The target was a PIN domain-containing protein from Streptomycetaceae: MQRITTAYQDLRHPRRSFARTIARTGPYRDLVGELGSLAELVDDTDIDCDVCFSYLLEAAVPVLVRISMVGPYAVLARAGQDGRIELITGDRDCRSDLERSALHVLLRHQVMVLSADQLEHPVALDLPEIDRPTVHHALFSPEDGIRPW

The starting design was a 91-residue minibinder: MSALSLIFLYIEVPLLKKDLKNSAKNDKVKKIIRKLKRAVRKLSSKKAKDEETRKKIKKKLLEILPEAVPIAGEKARPRVAALIRLVLSIS

Backbone model:
């Protein structure tokens, strides 16, 4: 909650202006460079809708990496065979060297990879159009209906 | 909204963005990508529970995707075609 309060300033009237400032700062430049050495990296960051950096590592099974602009938190996921997005939260979840290497890059840079239970945890942040705001909304996507998992 | 919409948003659209940026960098490419992402996000939202809203979004996607064809390189054209097929499969 402290990092959320620091970023949004007013939990009842949250402002997202911090995201553009953080994006210009480029706090994960080295991390992103390391990810790009593992695979071709597509920067899909949507600064208008999200408060996170968003990257896709191109491979036979693509890997999605999202890093919060609020704090050192990430979502790591793969495209599943059944058309779902599957979260990767630890070494046991990894199914390829790319996934394992991406996980280790995040951990080496002291970025915490969050689980579904952590992401779904409720937060006290008043977001328009969100009835029950969660950690995922606060750290990554404060708009309705968009969860990778 | 189905799991296919999430793959569409988080995998296929970003890959199309890469292909288009490799072909040309101009305001038209940026606008096409922005329109596409906005439409897919709306399709995943609560507003898309309304049938007429889904039809409007689907129609917009079918107008946006062909705009990418003249700009797309050889590699990107099959992806545009695949995305159109995915959009057509949305009820």
């Amino acid at each position: 909650m402290q990092r959320i309060t620091t970023a949004y300033q007013d939990l009842r009237h949250p402002r997202r202006s911090f995201a553009r400032t953080i994006a210009r700062t480029g706090p994960y430049r080295d991390l992103v460079g390391e990810l790009g050495s593992l695979a071709e990296l597509v920067d899909d960051t949507d600064i208008d809708c999200d408060v996170c950096f968003s990257y896709l590592l191109e491979a036979a099974v693509p890997v999605l990496v999202r890093i919060s602009m609020v704090g050192p938190y990430a979502v790591l996921a793969r495209a599943g065979q059944d058309g779902r997005i599957e979260l990767i939260t630890g070494d046991r979840d990894c199914r390829s060297d790319l996934e394992r290497s991406a996980l280790h890059v995040l951990l080496r840079h002291q970025v915490m990879v969050l689980s579904a239970d952590q992401l779904e945890h409720p937060v006290a942040l008043d977001l328009p159009e969100i009835d029950r705001p969660t950690v995922h909304h606060a750290l990554f996507s404060p708009e309705d209906g968009i969860r990778p998992w | 909204m189905s799991a296919l919409s999430l793959i569409f948003l988080y995998i296929e659209v970003p890959l199309l963005k890469k292909d288009l940026k490799n072909s040309a960098k101009n305001d038209k490419v940026k606008k096409i990508i922005r329109k596409l992402k906005r439409a897919v996000r709306k399709l995943s939202s609560k507003k898309a529970k309304d049938e007429e809203t889904r039809k409007k979004i689907k129609k917009k996607l079918l107008e946006i995707l062909p705009e990418a064809v003249p700009i797309a390189g050889e590699k990107a054209r099959p992806r545009v075609a695949a995305l159109i097929r995915l959009v057509l499969s949305i009820s």

The site combined strand residues, including the target's L56, L64, A79 and I85, with loops bearing I146 and the acidic D44, D46 and D50. The binder's helix 1 lay across the strands, while helix 2 offered basic side chains to the loops. All structures and binding effects here were calculated, and experiments would be needed to confirm them. Each design was compared with the template, the best design up to that point.

With M1S and K37R, the binder was predicted to bind more tightly, and this design became the template. Position 1 made no lasting contact either way. In helix 2, R37 kept the lysine's salt bridge to target D44 and added packing against D46, perhaps because its broad guanidinium group suited this acidic loop.

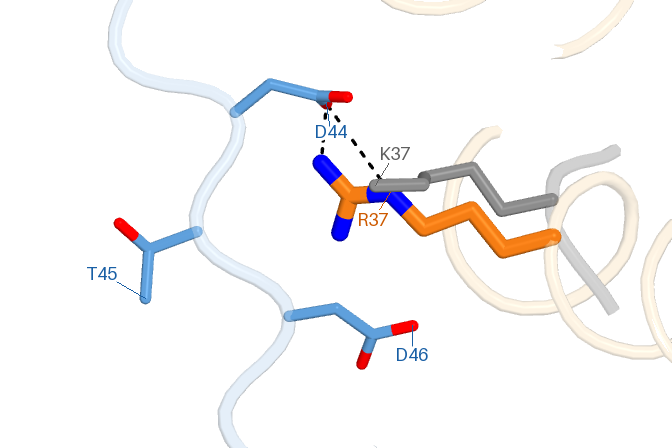
K37R beside target D44, T45 and D46, with the old side chain gray, the new one orange and target residues blue. In every panel, a dashed line is a polar contact in that particular model; the discussion ignores those that don't recur across predictions.

The design carrying P14A and R34Y was disfavored by the calculation. In helix 1, alanine only grazed target D44 and L56, where proline had packed. In helix 2, tyrosine gave up a salt bridge to target D48. Either loss could have mattered.

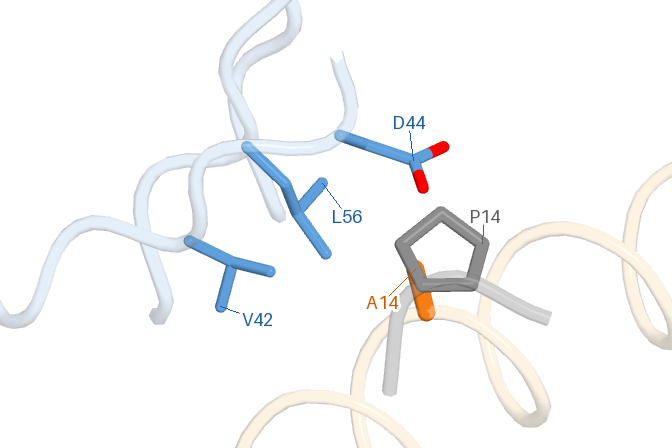
P14A with target V42, D44 and L56.

R38A, R41E and K47L together were strongly disfavored, yielding no reliable model of the complex. The binder's R38 and K47 had been marginal contacts, but R41 in helix 2 had formed salt bridges with target D46 and D50. Placing a carboxylate between those acids was the likeliest cause.

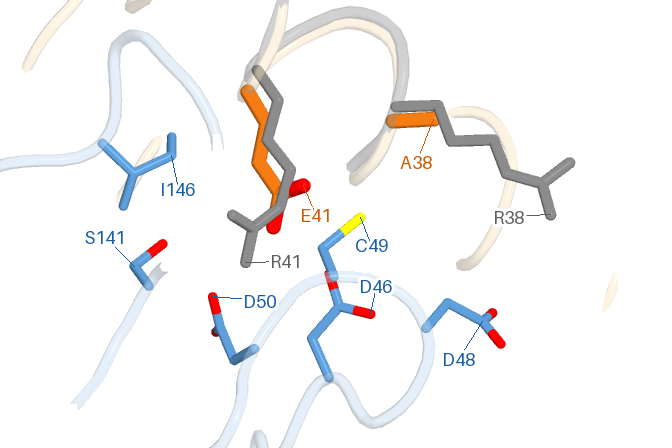
R41E and R38A overlaid on the template's pose, near target D46, D48 and D50.

Swapping in I11V, P14Q and R37H gave what was expected to be a much weaker binder, with no dependable pose. Valine shortened a side chain that had packed on target A79, glutamine put a polar group by L56, and the mostly neutral histidine probably could not replace arginine's salt bridge to D44.

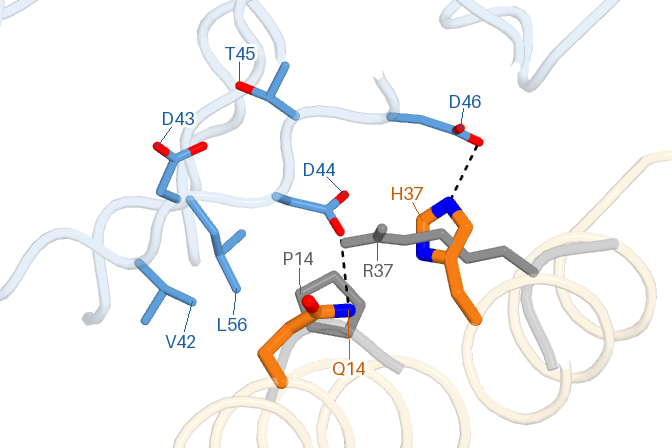
P14Q and R37H with target D44, D46 and L56.

The combination of L4K, I7L and R37E was predicted to bind far more weakly and could not be placed with confidence. Glutamate would have faced the like charges of target D44 and D46. Leucine also reshaped the side chain resting on target G83, so repulsion was not the only candidate.

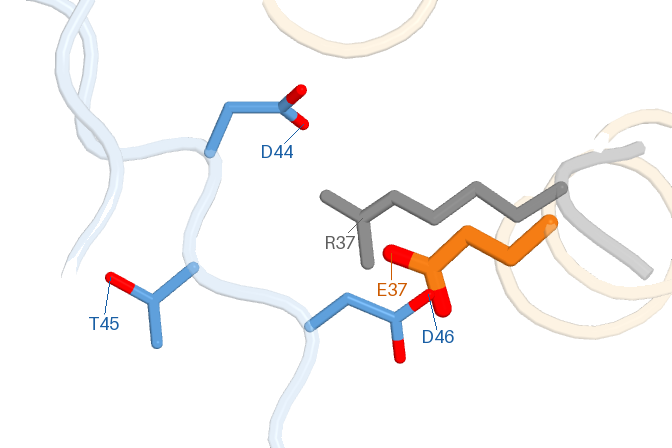
R37E superimposed on the template's pose, beside target D44, T45 and D46.

I7A, P14I and K17R, all in helix 1, were favored and entered the template. The pose shifted, and A7 made a backbone hydrogen bond with target G83 while packing on R84 and I85, suggesting that a smaller side chain let the helix approach more closely. I14 retained packing on target D44 and L56, and R17 exchanged a hydrogen bond to the target's D43 backbone for a salt bridge with D44.

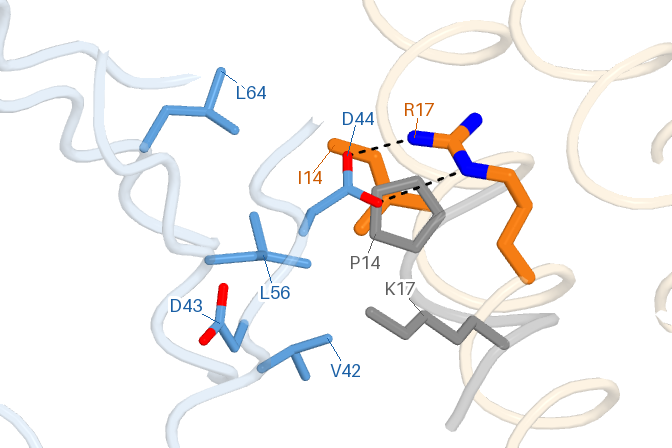
P14I and K17R with target D43, D44 and L56.

A design with F8L, S44Y and S45T was expected to be a weaker binder. Leucine lost the phenylalanine's packing on target A79. At the end of helix 2, tyrosine hardly reached target I146 despite its size, and threonine lacked serine's hydrogen bond to target D144.

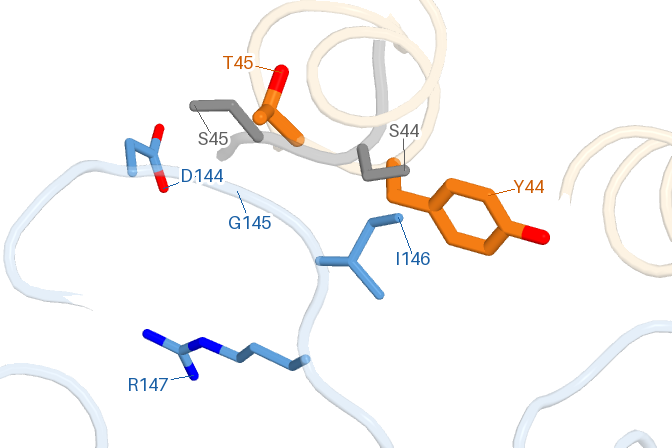
S44Y and S45T with target D144, G145 and I146.

The pair F8H and S44Q was predicted to bind more weakly. The binder's Q44 still packed on target I146, but H8 made no persistent contact, and binder I11 lost touch with target P62. The two swaps' effects could not be separated.

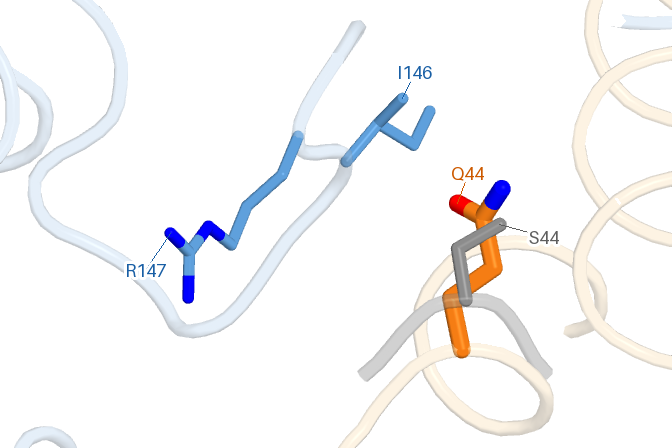
S44Q beside target I146 and R147.

The calculation strongly disfavored A7I, R34Y and K47F. Restoring isoleucine at binder position 7 removed the backbone hydrogen bond to target G83 and the packing on I85, consistent with limited room there. Y34 again forfeited the salt bridge to target D48, and F47 traded a hydrogen bond to the target's E129 backbone for packing.

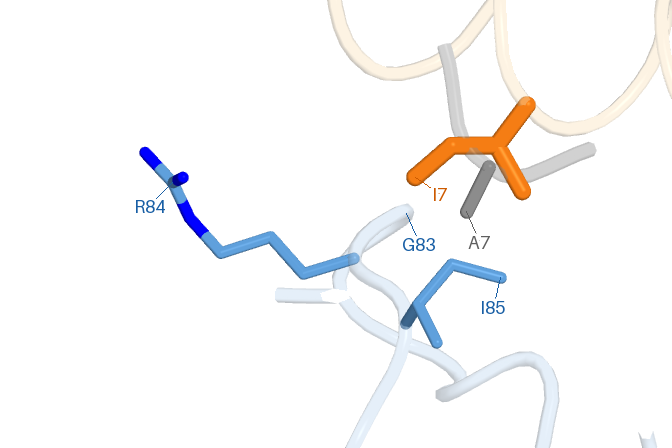
A7I against target G83, R84 and I85.

S2I, L4Y and S5G, in the binder's N-terminal loop, produced what was expected to be a stronger binder, and all were kept. I2 made no stable contact in this model, but Y4 packed on target D82 and G5 formed a backbone hydrogen bond with G83. Glycine's flexibility may have helped the main chains meet.

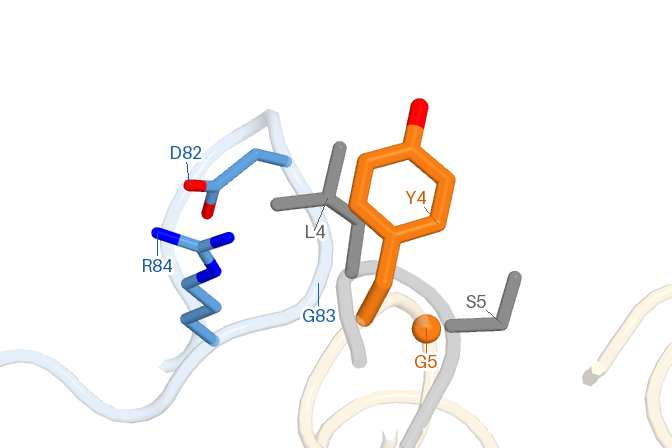
L4Y and S5G with target D82, G83 and R84.

With Y4K, I11F and R41Y, binding was predicted to be weaker. Lysine only brushed target D82, while phenylalanine extended the packing at position 11 to target R78 and A79. Y41 hydrogen-bonded to target D50 and R66 but surrendered the salt bridges to D46 and D50, so the added contacts may not have made up for the missing charge.

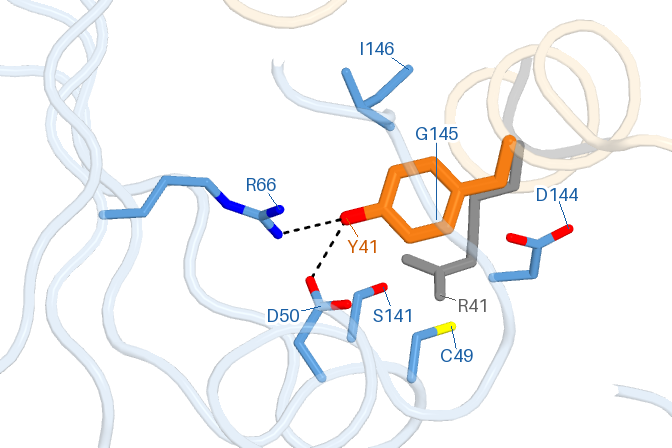
R41Y among target C49, D50, R66 and I146.

A3N with F8H was favored by the calculation and became the template. In the N-terminal loop, N3 made backbone hydrogen bonds with target Q81 and G83 and packed on D82. H8 kept only the A79 contact, losing those with target Q81 and G83. Because F8H had also appeared in a disfavored design, its effect probably depended on the accompanying swap, or was outweighed by it.

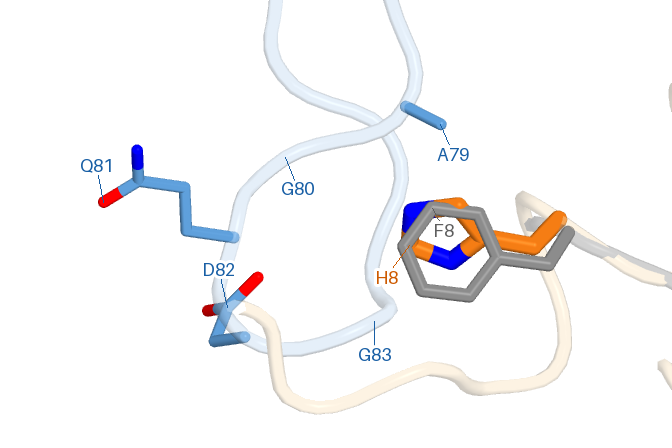
F8H beside target A79, Q81 and G83.

K59A in helix 3 and A76G in helix 4 were expected to give a weaker binder. Neither position held a target contact before or after, although binder R41 lost its salt bridge to target D46 and K47 lost its own to E129. The contacts did not reveal how these swaps acted.

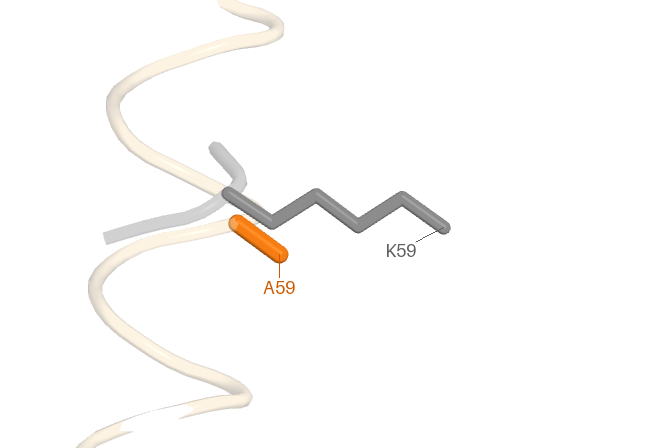
K59A, with no target residue near enough to draw.

The design combining N3D, A7L and I14P was predicted to bind much more weakly, and no trustworthy pose emerged. Aspartate brought a negative charge toward target D82, and leucine added bulk where alanine had fitted by G83. Proline, though present at position 14 originally, could have bent helix 1 over target L56.

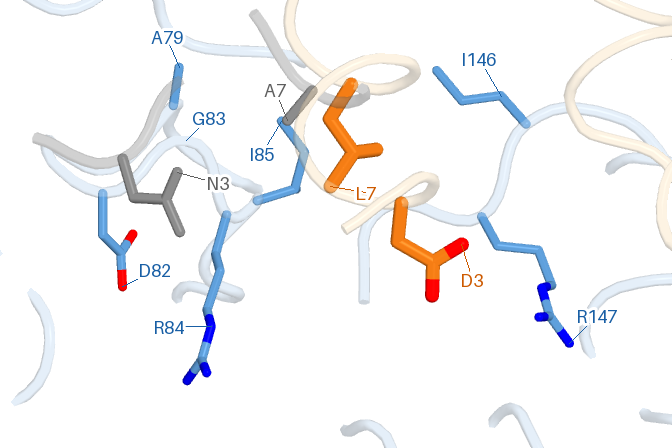
A7L and N3D with target D82, G83, R84 and I85.

L6I, L15Y and K47R were heavily disfavored. I6 kept its backbone bond to target G83, and Y15 added a hydrogen bond to E58, but R47 lost the salt bridge to E129. The pose also moved, breaking binder N3's bond to target G83 and binder A7's packing on I85. The bulkier tyrosine may have displaced helix 1.

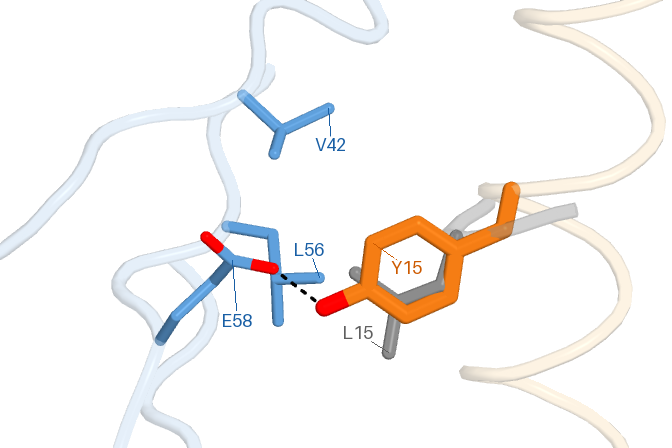
L15Y with target V42, L56 and E58.

Y10H with L86I was predicted to bind about as tightly as the template, which was retained. In helix 1, histidine lost tyrosine's packing on target L64 and I146 and its hydrogen bond to R66, while position 86 in helix 4 stayed out of contact. The contacts left unexplained why this cost so little.

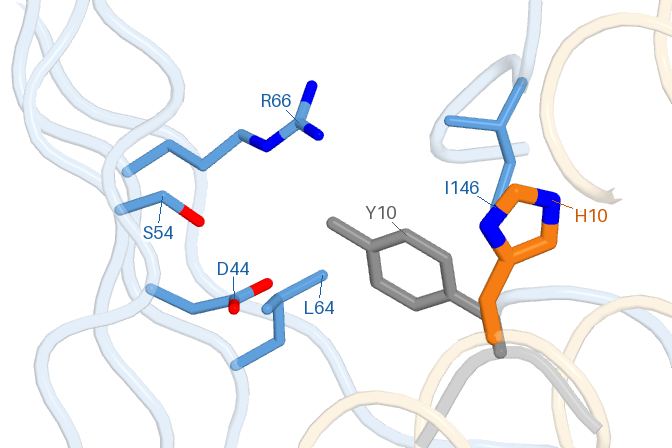
Y10H with target L64, R66 and I146.

The best design overall carried M1S, S2I, A3N, L4Y, S5G, I7A, F8H, P14I, K17R and K37R. It had a confidently modelled interface and was predicted to bind far more tightly than the start: SINYGLAHLYIEVILLRKDLKNSAKNDKVKKIIRKLRRAVRKLSSKKAKDEETRKKIKKKLLEILPEAVPIAGEKARPRVAALIRLVLSIS

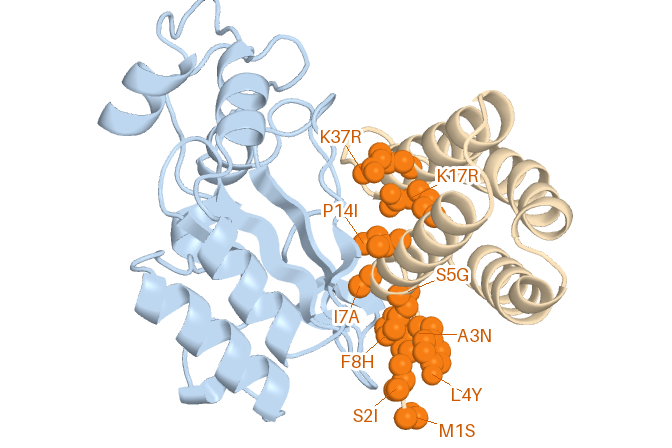
The final complex, with the target pale blue, the binder pale orange and side chains changed from the start as orange spheres.

Since swaps always came in groups, the lessons for individual positions remained inferences. Along the strands, the predictions favored a small alanine at binder position 7 and an N-terminal segment able to make backbone hydrogen bonds with target Q81 and G83. They also favored aliphatic side chains at binder positions 11, 14 and 15, covering target L56 and its neighbors. Binder Y10 contacted the target but appeared replaceable.

At the acidic loops, the predictions favored positive charge: binder R17 and R37 against target D44, R41 against D46 and D50, and K47 against E129. The features to avoid, judging by the disfavored designs, were acidic or neutral replacements at binder positions 37 and 41, larger side chains at 7 and 44, and aromatic rings in place of I11 or L15.